# Varying a nanobody against a Nocardia DUF6301 protein

The target is a DUF6301 family protein from Nocardia, possibly a single domain of it.

Target sequence: MRADVDGAARIARIAAEFTWTWTKADVPRFAMLADMGFIHDDAIGGVLLRPDLAFDSLCFVSDDARLLDRCGGAGESIVDFEVVVASSASGEDNSPPLPATLHREFSTRLTTELGARSTPVPGERAEADYWRREKVVISLLYRETAVYLEITNPRYQRFNEETARAGGGAPIPPT

Starting nanobody: EVQLVESGGGVVQPGGSLRLSCVASRINYDPLFMAWYRQTPGNQRDWLATITYLGRTKYADSVKGRFTVSRDNAKNTVYLQMNSLRPEDTALYYCRDLLFDYWGQGTLVTVSS

Here is the predicted structure of the unmutated complex.
Amino acid sequence: MRADVDGAARIARIAAEFTWTWTKADVPRFAMLADMGFIHDDAIGGVLLRPDLAFDSLCFVSDDARLLDRCGGAGESIVDFEVVVASSASGEDNSPPLPATLHREFSTRLTTELGARSTPVPGERAEADYWRREKVVISLLYRETAVYLEITNPRYQRFNEETARAGGGAPIPPT
Amino acid sequence: EVQLVESGGGVVQPGGSLRLSCVASRINYDPLFMAWYRQTPGNQRDWLATITYLGRTKYADSVKGRFTVSRDNAKNTVYLQMNSLRPEDTALYYCRDLLFDYWGQGTLVTVSS
Repeated sequence: MRADVDGAARIARIAAEFTWTWTKADVPRFAMLADMGFIHDDAIGGVLLRPDLAFDSLCFVSDDARLLDRCGGAGESIVDFEVVVASSASGEDNSPPLPATLHREFSTRLTTELGARSTPVPGERAEADYWRREKVVISLLYRETAVYLEITNPRYQRFNEETARAGGGAPIPPT
Repeated sequence: EVQLVESGGGVVQPGGSLRLSCVASRINYDPLFMAWYRQTPGNQRDWLATITYLGRTKYADSVKGRFTVSRDNAKNTVYLQMNSLRPEDTALYYCRDLLFDYWGQGTLVTVSS
């Protein structure tokens, strides 16, 4: 099992303090502040960053300028950063479920760093905790074998929540 | 060690369709960020499509509109549906886990009349 609770909190704090424009320029600017290296692999259809964590991990940066234009974000293109902050995968047989104590550690640590979790809104994911700000939504997504720190464009977050309410289920991914 | 296994390759005529599968060898492996590639002899692997855990997809211009990547998280399987196949789609097709940089062994697709 690999996890970095303190690294996740550091990245989350930097994200909460960052002056987001959600343009492509945010990617190198945020990566520099969060001490994330670019993974120079031209063949993935997106941007990969190596987050500064206690284990080899991954940050995937997603874009969707067409969606953001439809959501009132003309000129924006970046929708989120997805950071793996814990994983039970180790290259051995079977990746065991992450212990629930680890999920609580992450939640407690980010609550200390960011303050109280935001009040739940309709359409949000049940396996997640959210810290909503004017220019960024920071969340922890809890999965059986992984924990993600998500740093999300608020327009994209609202679109997903509204779509989930209308569709009665999981968020619809951007195209 | 996690092993990715591609399947579904074969011989098909131009205009035909194939569906490739990528299955992880372990029950509790969660393939979070997955991509499809292809390779012809003497060339580097060409990226075709990426799918994230939440199902967000991206495609290379050369296959956009013809290929569709999807996933079934309950089966730990990622699919590549290939439609309107052309002779230039003849290649060895691979899946890749972007998080751990695992690669499958490949499945051969031949588009020939």

All structures and outcomes here are predictions, untested by experiment. Numbering is sequential along each chain, and residues are the nanobody's unless marked as the target's.

At the start, Phe33 in CDR1, Thr52 in CDR2 and Leu99 in CDR3 cover target strand residues Leu58, Phe60 and Val84 between them. Framework Tyr37 and Trp47 meet the target loop around Ile44, while Lys58 and Arg96 form salt bridges to target Asp63 and Asp41, respectively.

## Arg56Ser

Arg56 in CDR2 rests against target Pro174. With serine, predicted binding is unchanged. A new hydrogen bond to target Glu82 may offset the lost packing. The starting design remains the current lead.

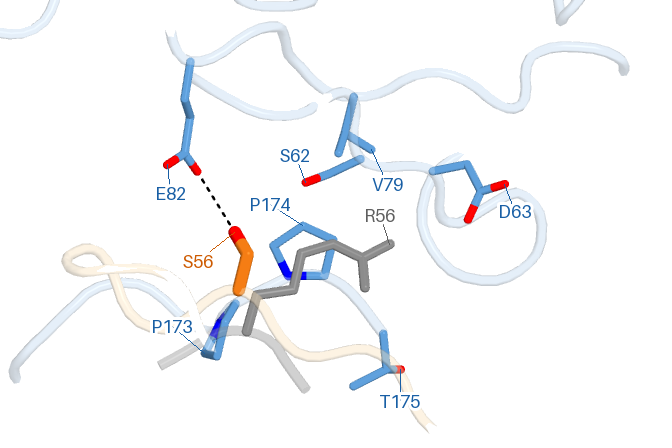
Arg56Ser near target Glu82 and Pro174, with the old side chain gray, the new one orange and target residues blue. Only one of the repeated predictions is pictured each time, with dashes for its possible hydrogen bonds; only those that persist from model to model count as bonds in the text.

## Thr57Ile and Tyr102Arg

Thr57 in CDR2 grazes target Pro174, and Tyr102 in CDR3 grazes target Gly91. The calculation favors this variant, which becomes the current lead. Ile57 remains peripheral, while Arg102 hydrogen-bonds to the target's Gly91 backbone. That bond may help, but neither change is tested alone.

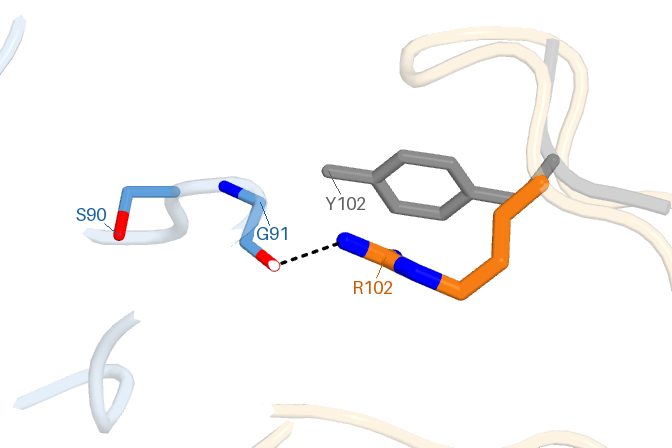
Tyr102Arg beside target Ser90 and Gly91.

## Leu32Met

Leu32 in CDR1 sits against target Val84, Ala146 and Tyr148. The methionine variant is expected to be a weaker binder and is dropped. Only the Val84 contact survives, suggesting that branched leucine fits this patch better.

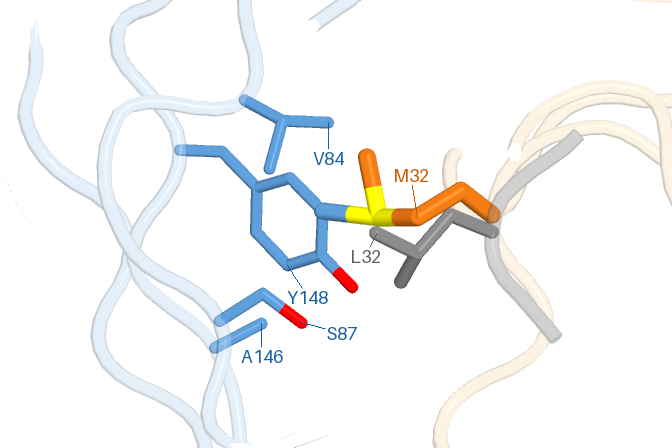
Leu32Met near target Val84, Ala146 and Tyr148.

## Leu98Met and Arg102Gly

In CDR3, Leu98 contacts target Ile44, and Arg102 bonds to target Gly91. Predicted binding is reduced, so the lead stands. Met98 only brushes target Leu48 and Leu58, and Gly102 makes no lasting contact. Either loss could be responsible.

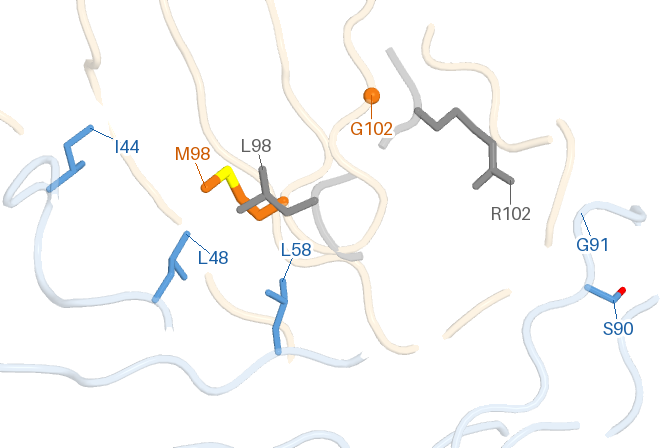
Leu98Met and Arg102Gly with target Ile44, Leu48, Leu58 and Gly91.

## Asn28Tyr, Tyr29Asp, Gly55His and Phe100Tyr

Asn28 and Tyr29 in CDR1 lie loosely by target Ser95, Gly55 skims target Pro173, and Phe100 in CDR3 leans on target Ala89 and Ser90. The set is disfavored by the calculation and discarded. Tyr100 gains a hydrogen bond to target Ser87, but Tyr28 disengages, and Asp29 approaches target Glu144, possibly an unfavorable pairing of acids.

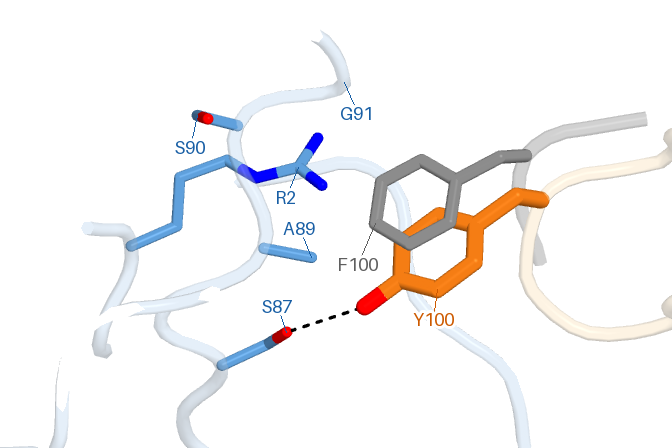
Phe100Tyr near target Ser87, Ala89 and Ser90.

## Pro31Phe, Phe33Tyr, Arg56Lys and Leu99Tyr

Pro31 has no stable contact, Phe33 and Leu99 share target Leu58, and Arg56 now pairs with target Asp80. Predicted binding is improved, and all four changes carry forward.

Phe31 lightly meets target Tyr148, Tyr33 hydrogen-bonds to target Glu82, and Lys56 bridges target Asp80 and Glu82. Tyr99 covers target Leu58 and Val84 while bonding to the target's Asp56 backbone. Broader aromatic coverage and charge pairing are plausible contributors, though inseparable here.

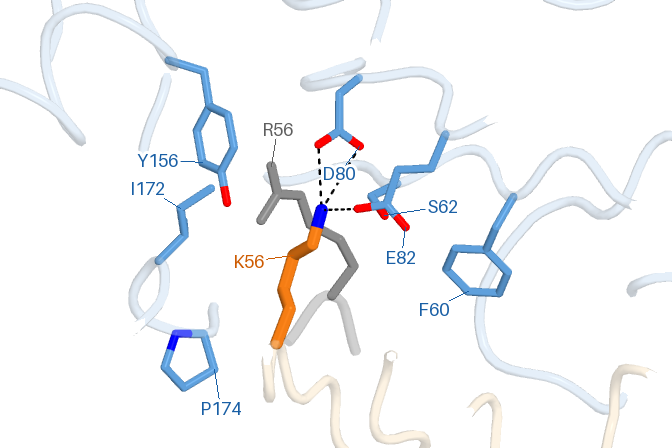
Arg56Lys near target Asp80 and Glu82.

## Phe31Pro and Arg96Ser

Phe31 lightly touches target Ser87, Ala146 and Tyr148, while Arg96 now just reaches target Ala43 and Ile44. A weaker binder is expected, and the lead is kept. Neither replacement holds a contact, so even those light touches may matter.

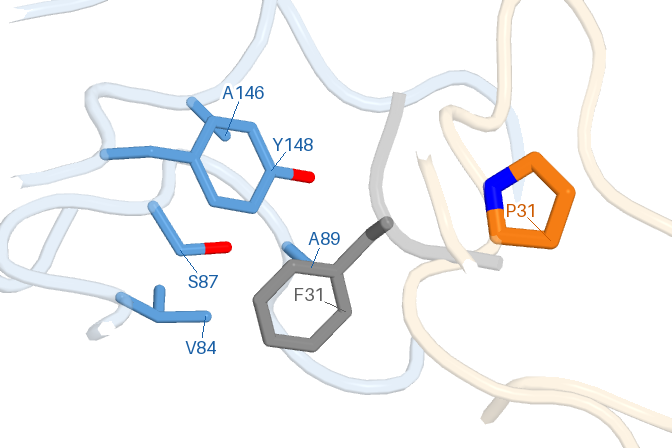
Phe31Pro near target Ser87, Ala146 and Tyr148.

## Leu98Arg

Leu98 lies against target Ile44. Arginine is strongly disfavored by the calculation and is not kept. No reliable pose emerges, so contacts cannot explain the result, though a charge may be costly in this nonpolar spot.

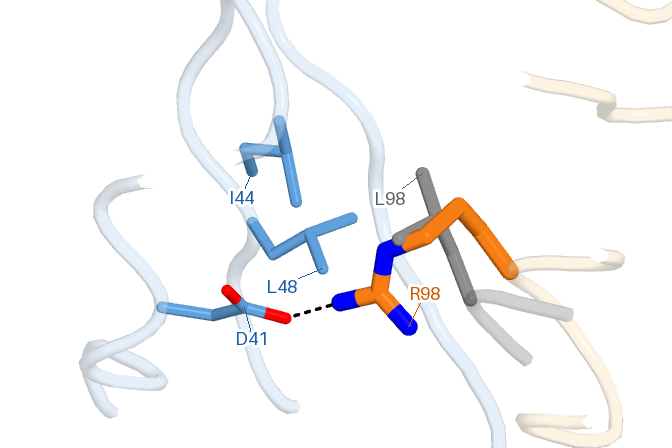
Leu98Arg with target Asp41, Ile44 and Leu48.

## Lys58Gly and Leu98Arg

The same arginine now accompanies removal of Lys58, the CDR2 partner of target Asp63. Predicted binding is reduced, leaving the lead in place. Arg98 pairs with target Asp41, but Tyr37, Trp47 and Thr50 lose their hydrogen bonds to the target's Ala43–Ile44 backbone. Arginine may unsettle that loop's fit.

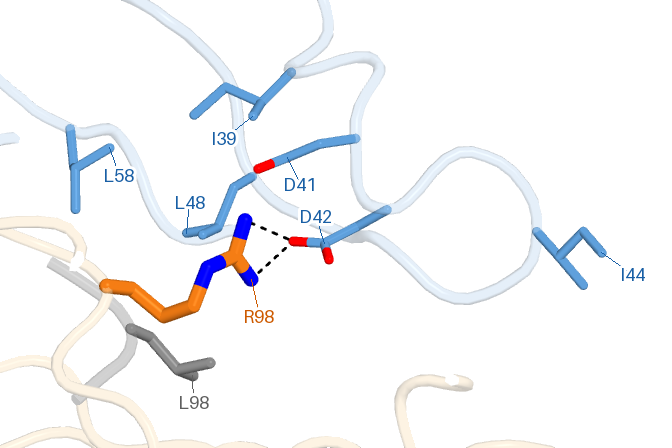
Leu98Arg among target Asp41, Ile44, Leu48 and Leu58.

## Lys58Gly

Here Lys58, paired with target Asp63, changes alone. The calculation disfavors the variant, and it is set aside. Gly58 merely skims target Gly45. The lost salt bridge or added backbone flexibility could account for this.

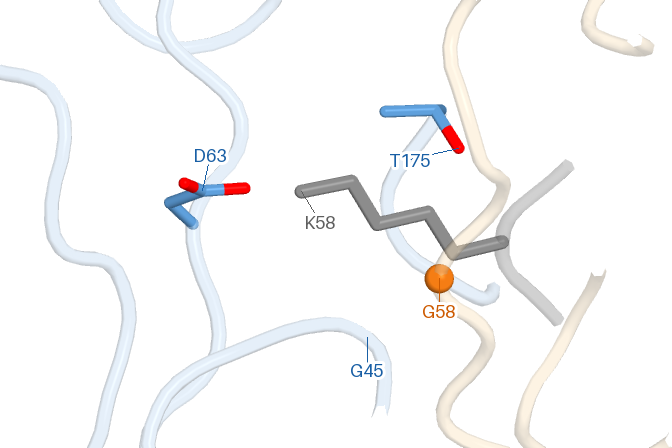
Lys58Gly near target Gly45 and Asp63.

## Ile57Trp and Tyr99Trp

Ile57 brushes target Pro174 and Thr175, while Tyr99 contacts target Asp56, Leu58 and Val84. Predicted binding is about the same, and the lead stays. The pose shifts, with Trp57 against target Pro173 and Pro174, and Trp99 over target Ser57, Leu58 and Val84. Added packing may balance lost hydrogen bonds to target Ile44 and Asp56.

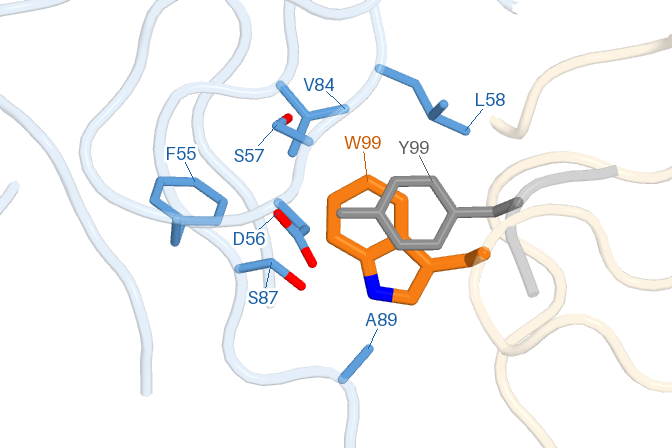
Tyr99Trp near target Asp56, Ser57, Leu58 and Val84.

## Tyr33Phe and Lys58Ser

Tyr33 contacts target Leu58, Phe60 and Tyr148 and bonds to target Glu82, while Lys58 pairs with target Asp63. This variant is expected to be a stronger binder and becomes the current lead. Both polar links disappear, but Phe33 reaches target Leu48, and Phe31 settles against target Tyr148. Better nonpolar packing may outweigh the losses.

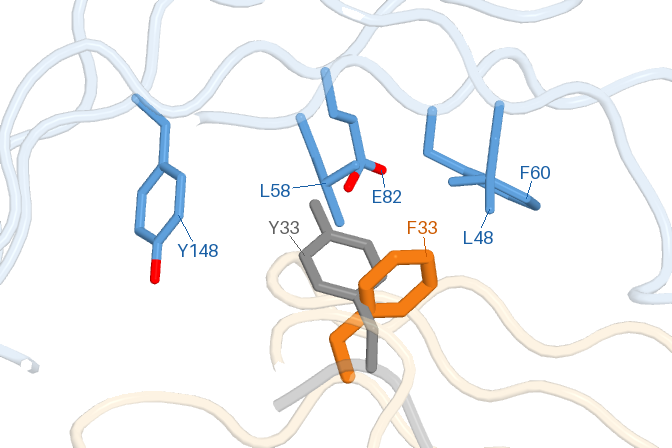
Tyr33Phe among target Leu48, Leu58, Phe60 and Glu82.

## Phe33Tyr

Phe33, nestled against target Leu48, Leu58 and Phe60, regains its hydroxyl. Predicted binding is sharply reduced, so phenylalanine stays. Tyr33 recovers the bond to target Glu82 but loses target Leu48, and Val2 and Asp30 lose hydrogen bonds elsewhere. The hydroxyl may pull the ring out of place. At least alongside Ser58, phenylalanine is preferred, and tyrosine's earlier success may have rested on its companion changes.

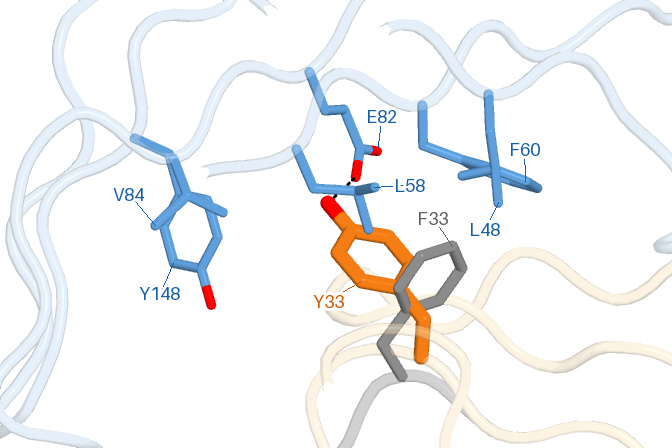
Phe33Tyr with target Leu48, Leu58, Phe60 and Glu82.

## Phe100Glu

Phe100 lies along target Ala89, Ser90 and Gly91. Glutamate is disfavored by the calculation and dropped. It finds no steady partner, and Val2 loses its hold on target Gly91. A flat ring probably suits this loop of small residues better than a charge.

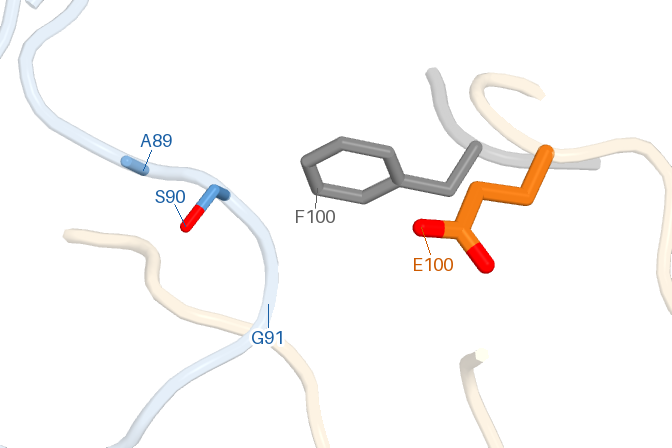
Phe100Glu beside target Ala89, Ser90 and Gly91.

## Asn28Lys

Asn28 makes glancing contact with target Ser95, Glu144 and Thr145. With lysine, predicted binding is improved, giving a new lead. Lys28 forms a salt bridge to target Glu144 and rests on target Thr145, while Asp30 no longer crowds that glutamate. Better charge matching is the likely reason.

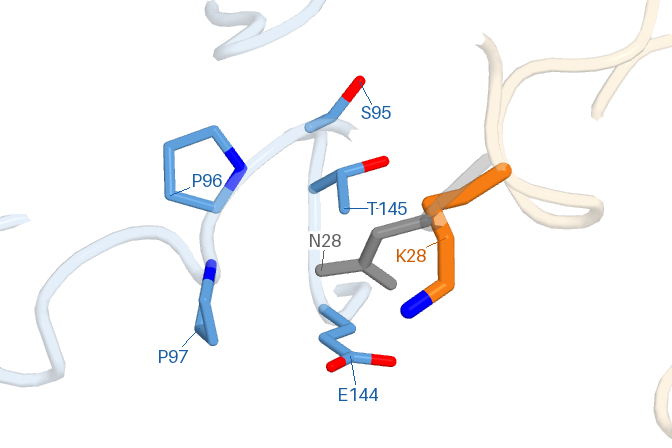
Asn28Lys near target Glu144 and Thr145.

## Gly55Asn and Lys56Pro

Gly55 has no regular partner, whereas Lys56 bridges target Asp80, Glu82 and Glu150. The variant is expected to be a much weaker binder and is discarded. The pose moves, Pro56 meets target Leu67, and the salt bridges from positions 56 and 28 vanish. Lost charge pairing or a distorted CDR2 turn could be responsible.

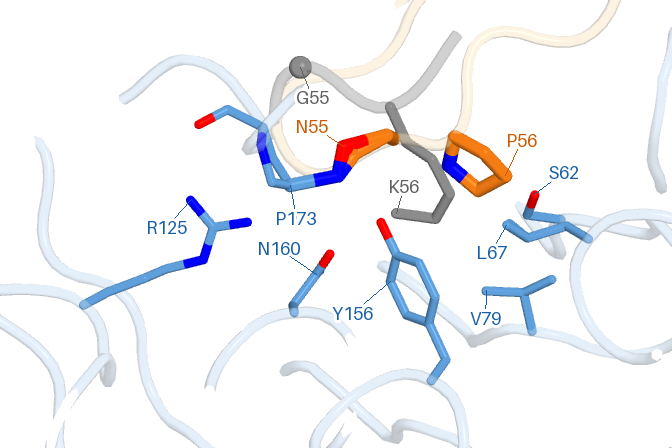
Lys56Pro and Gly55Asn near target Ser62, Leu67 and Val79.

## Thr50Pro, Tyr53Arg, Tyr59Gln and Tyr99Phe

Thr50 and Tyr99 bond to the target backbone at Ile44 and Asp56, respectively. Tyr53 covers target Val84 and Tyr148, and Tyr59 has no steady contact. The calculation strongly disfavors the set, so the lead holds. In a shifted pose, both bonds are gone and Arg53 sits near target Arg143. Repulsion may contribute, but no change is isolated.

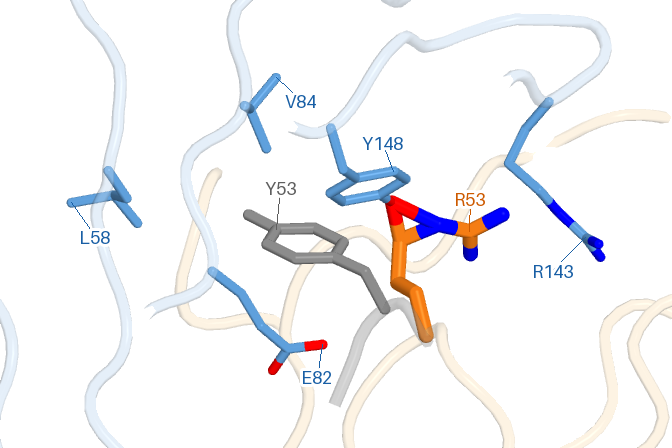
Tyr53Arg near target Val84, Arg143 and Tyr148.

## Lys28Ile and Tyr99Phe

Lys28 pairs with target Glu144, and Tyr99 bonds to target Asp56. Predicted binding is reduced, and neither change is kept. Ile28 loses touch with the target, while Phe99 retains nonpolar contact but lacks the hydroxyl. Either missing polar link may matter.

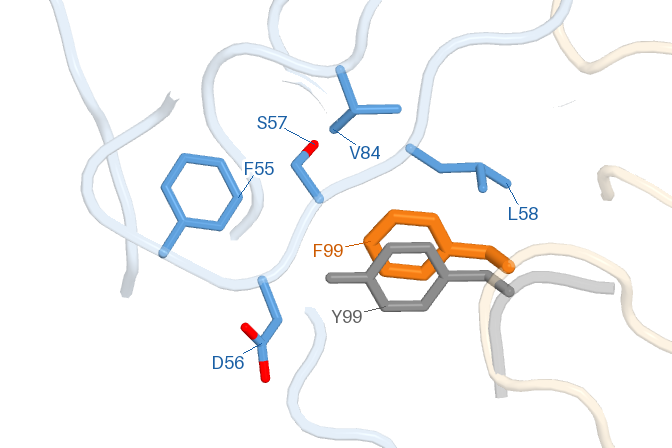
Tyr99Phe near target Asp56, Leu58 and Val84.

## What this target wants

The best design overall is the Asn28Lys lead, which also carries Pro31Phe, Arg56Lys, Thr57Ile, Lys58Ser, Leu99Tyr and Tyr102Arg. Its interface is modelled confidently, and its predicted binding is far better than the starting design's.

Final nanobody: EVQLVESGGGVVQPGGSLRLSCVASRIKYDFLFMAWYRQTPGNQRDWLATITYLGKISYADSVKGRFTVSRDNAKNTVYLQMNSLRPEDTALYYCRDLYFDRWGQGTLVTVSS

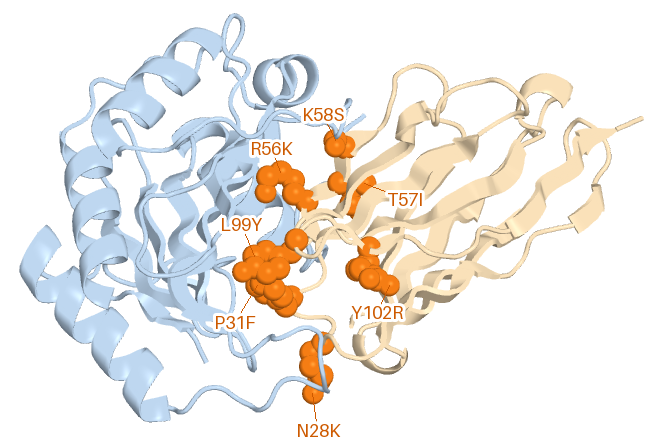
The final complex, with the target pale blue, the nanobody pale orange and side chains that differ from the start as orange spheres.

The predictions favor an aromatic center: Phe33 against target Leu48, Leu58 and Phe60, Phe31 and Tyr53 over target Val84 and Tyr148, Tyr99 by target Leu58, and Phe100 along the target's Ala89–Gly91 loop. Around it, they favor positive side chains facing acids, with Lys28 at target Glu144 and Lys56 among target Asp80, Glu82 and Glu150. Single changes support Lys28, Phe33, Phe100 and leucine at 32 and 98, while the other preferences rest on contacts and grouped changes.

The calculations argue against charge at 98 or 100, glycine at 58, and tyrosine at 33 alongside Ser58. Less certainly, they discourage arginine at 53 and proline at 50 or 56. A new hydrogen bond or salt bridge does not ensure better predicted binding when it displaces existing contacts.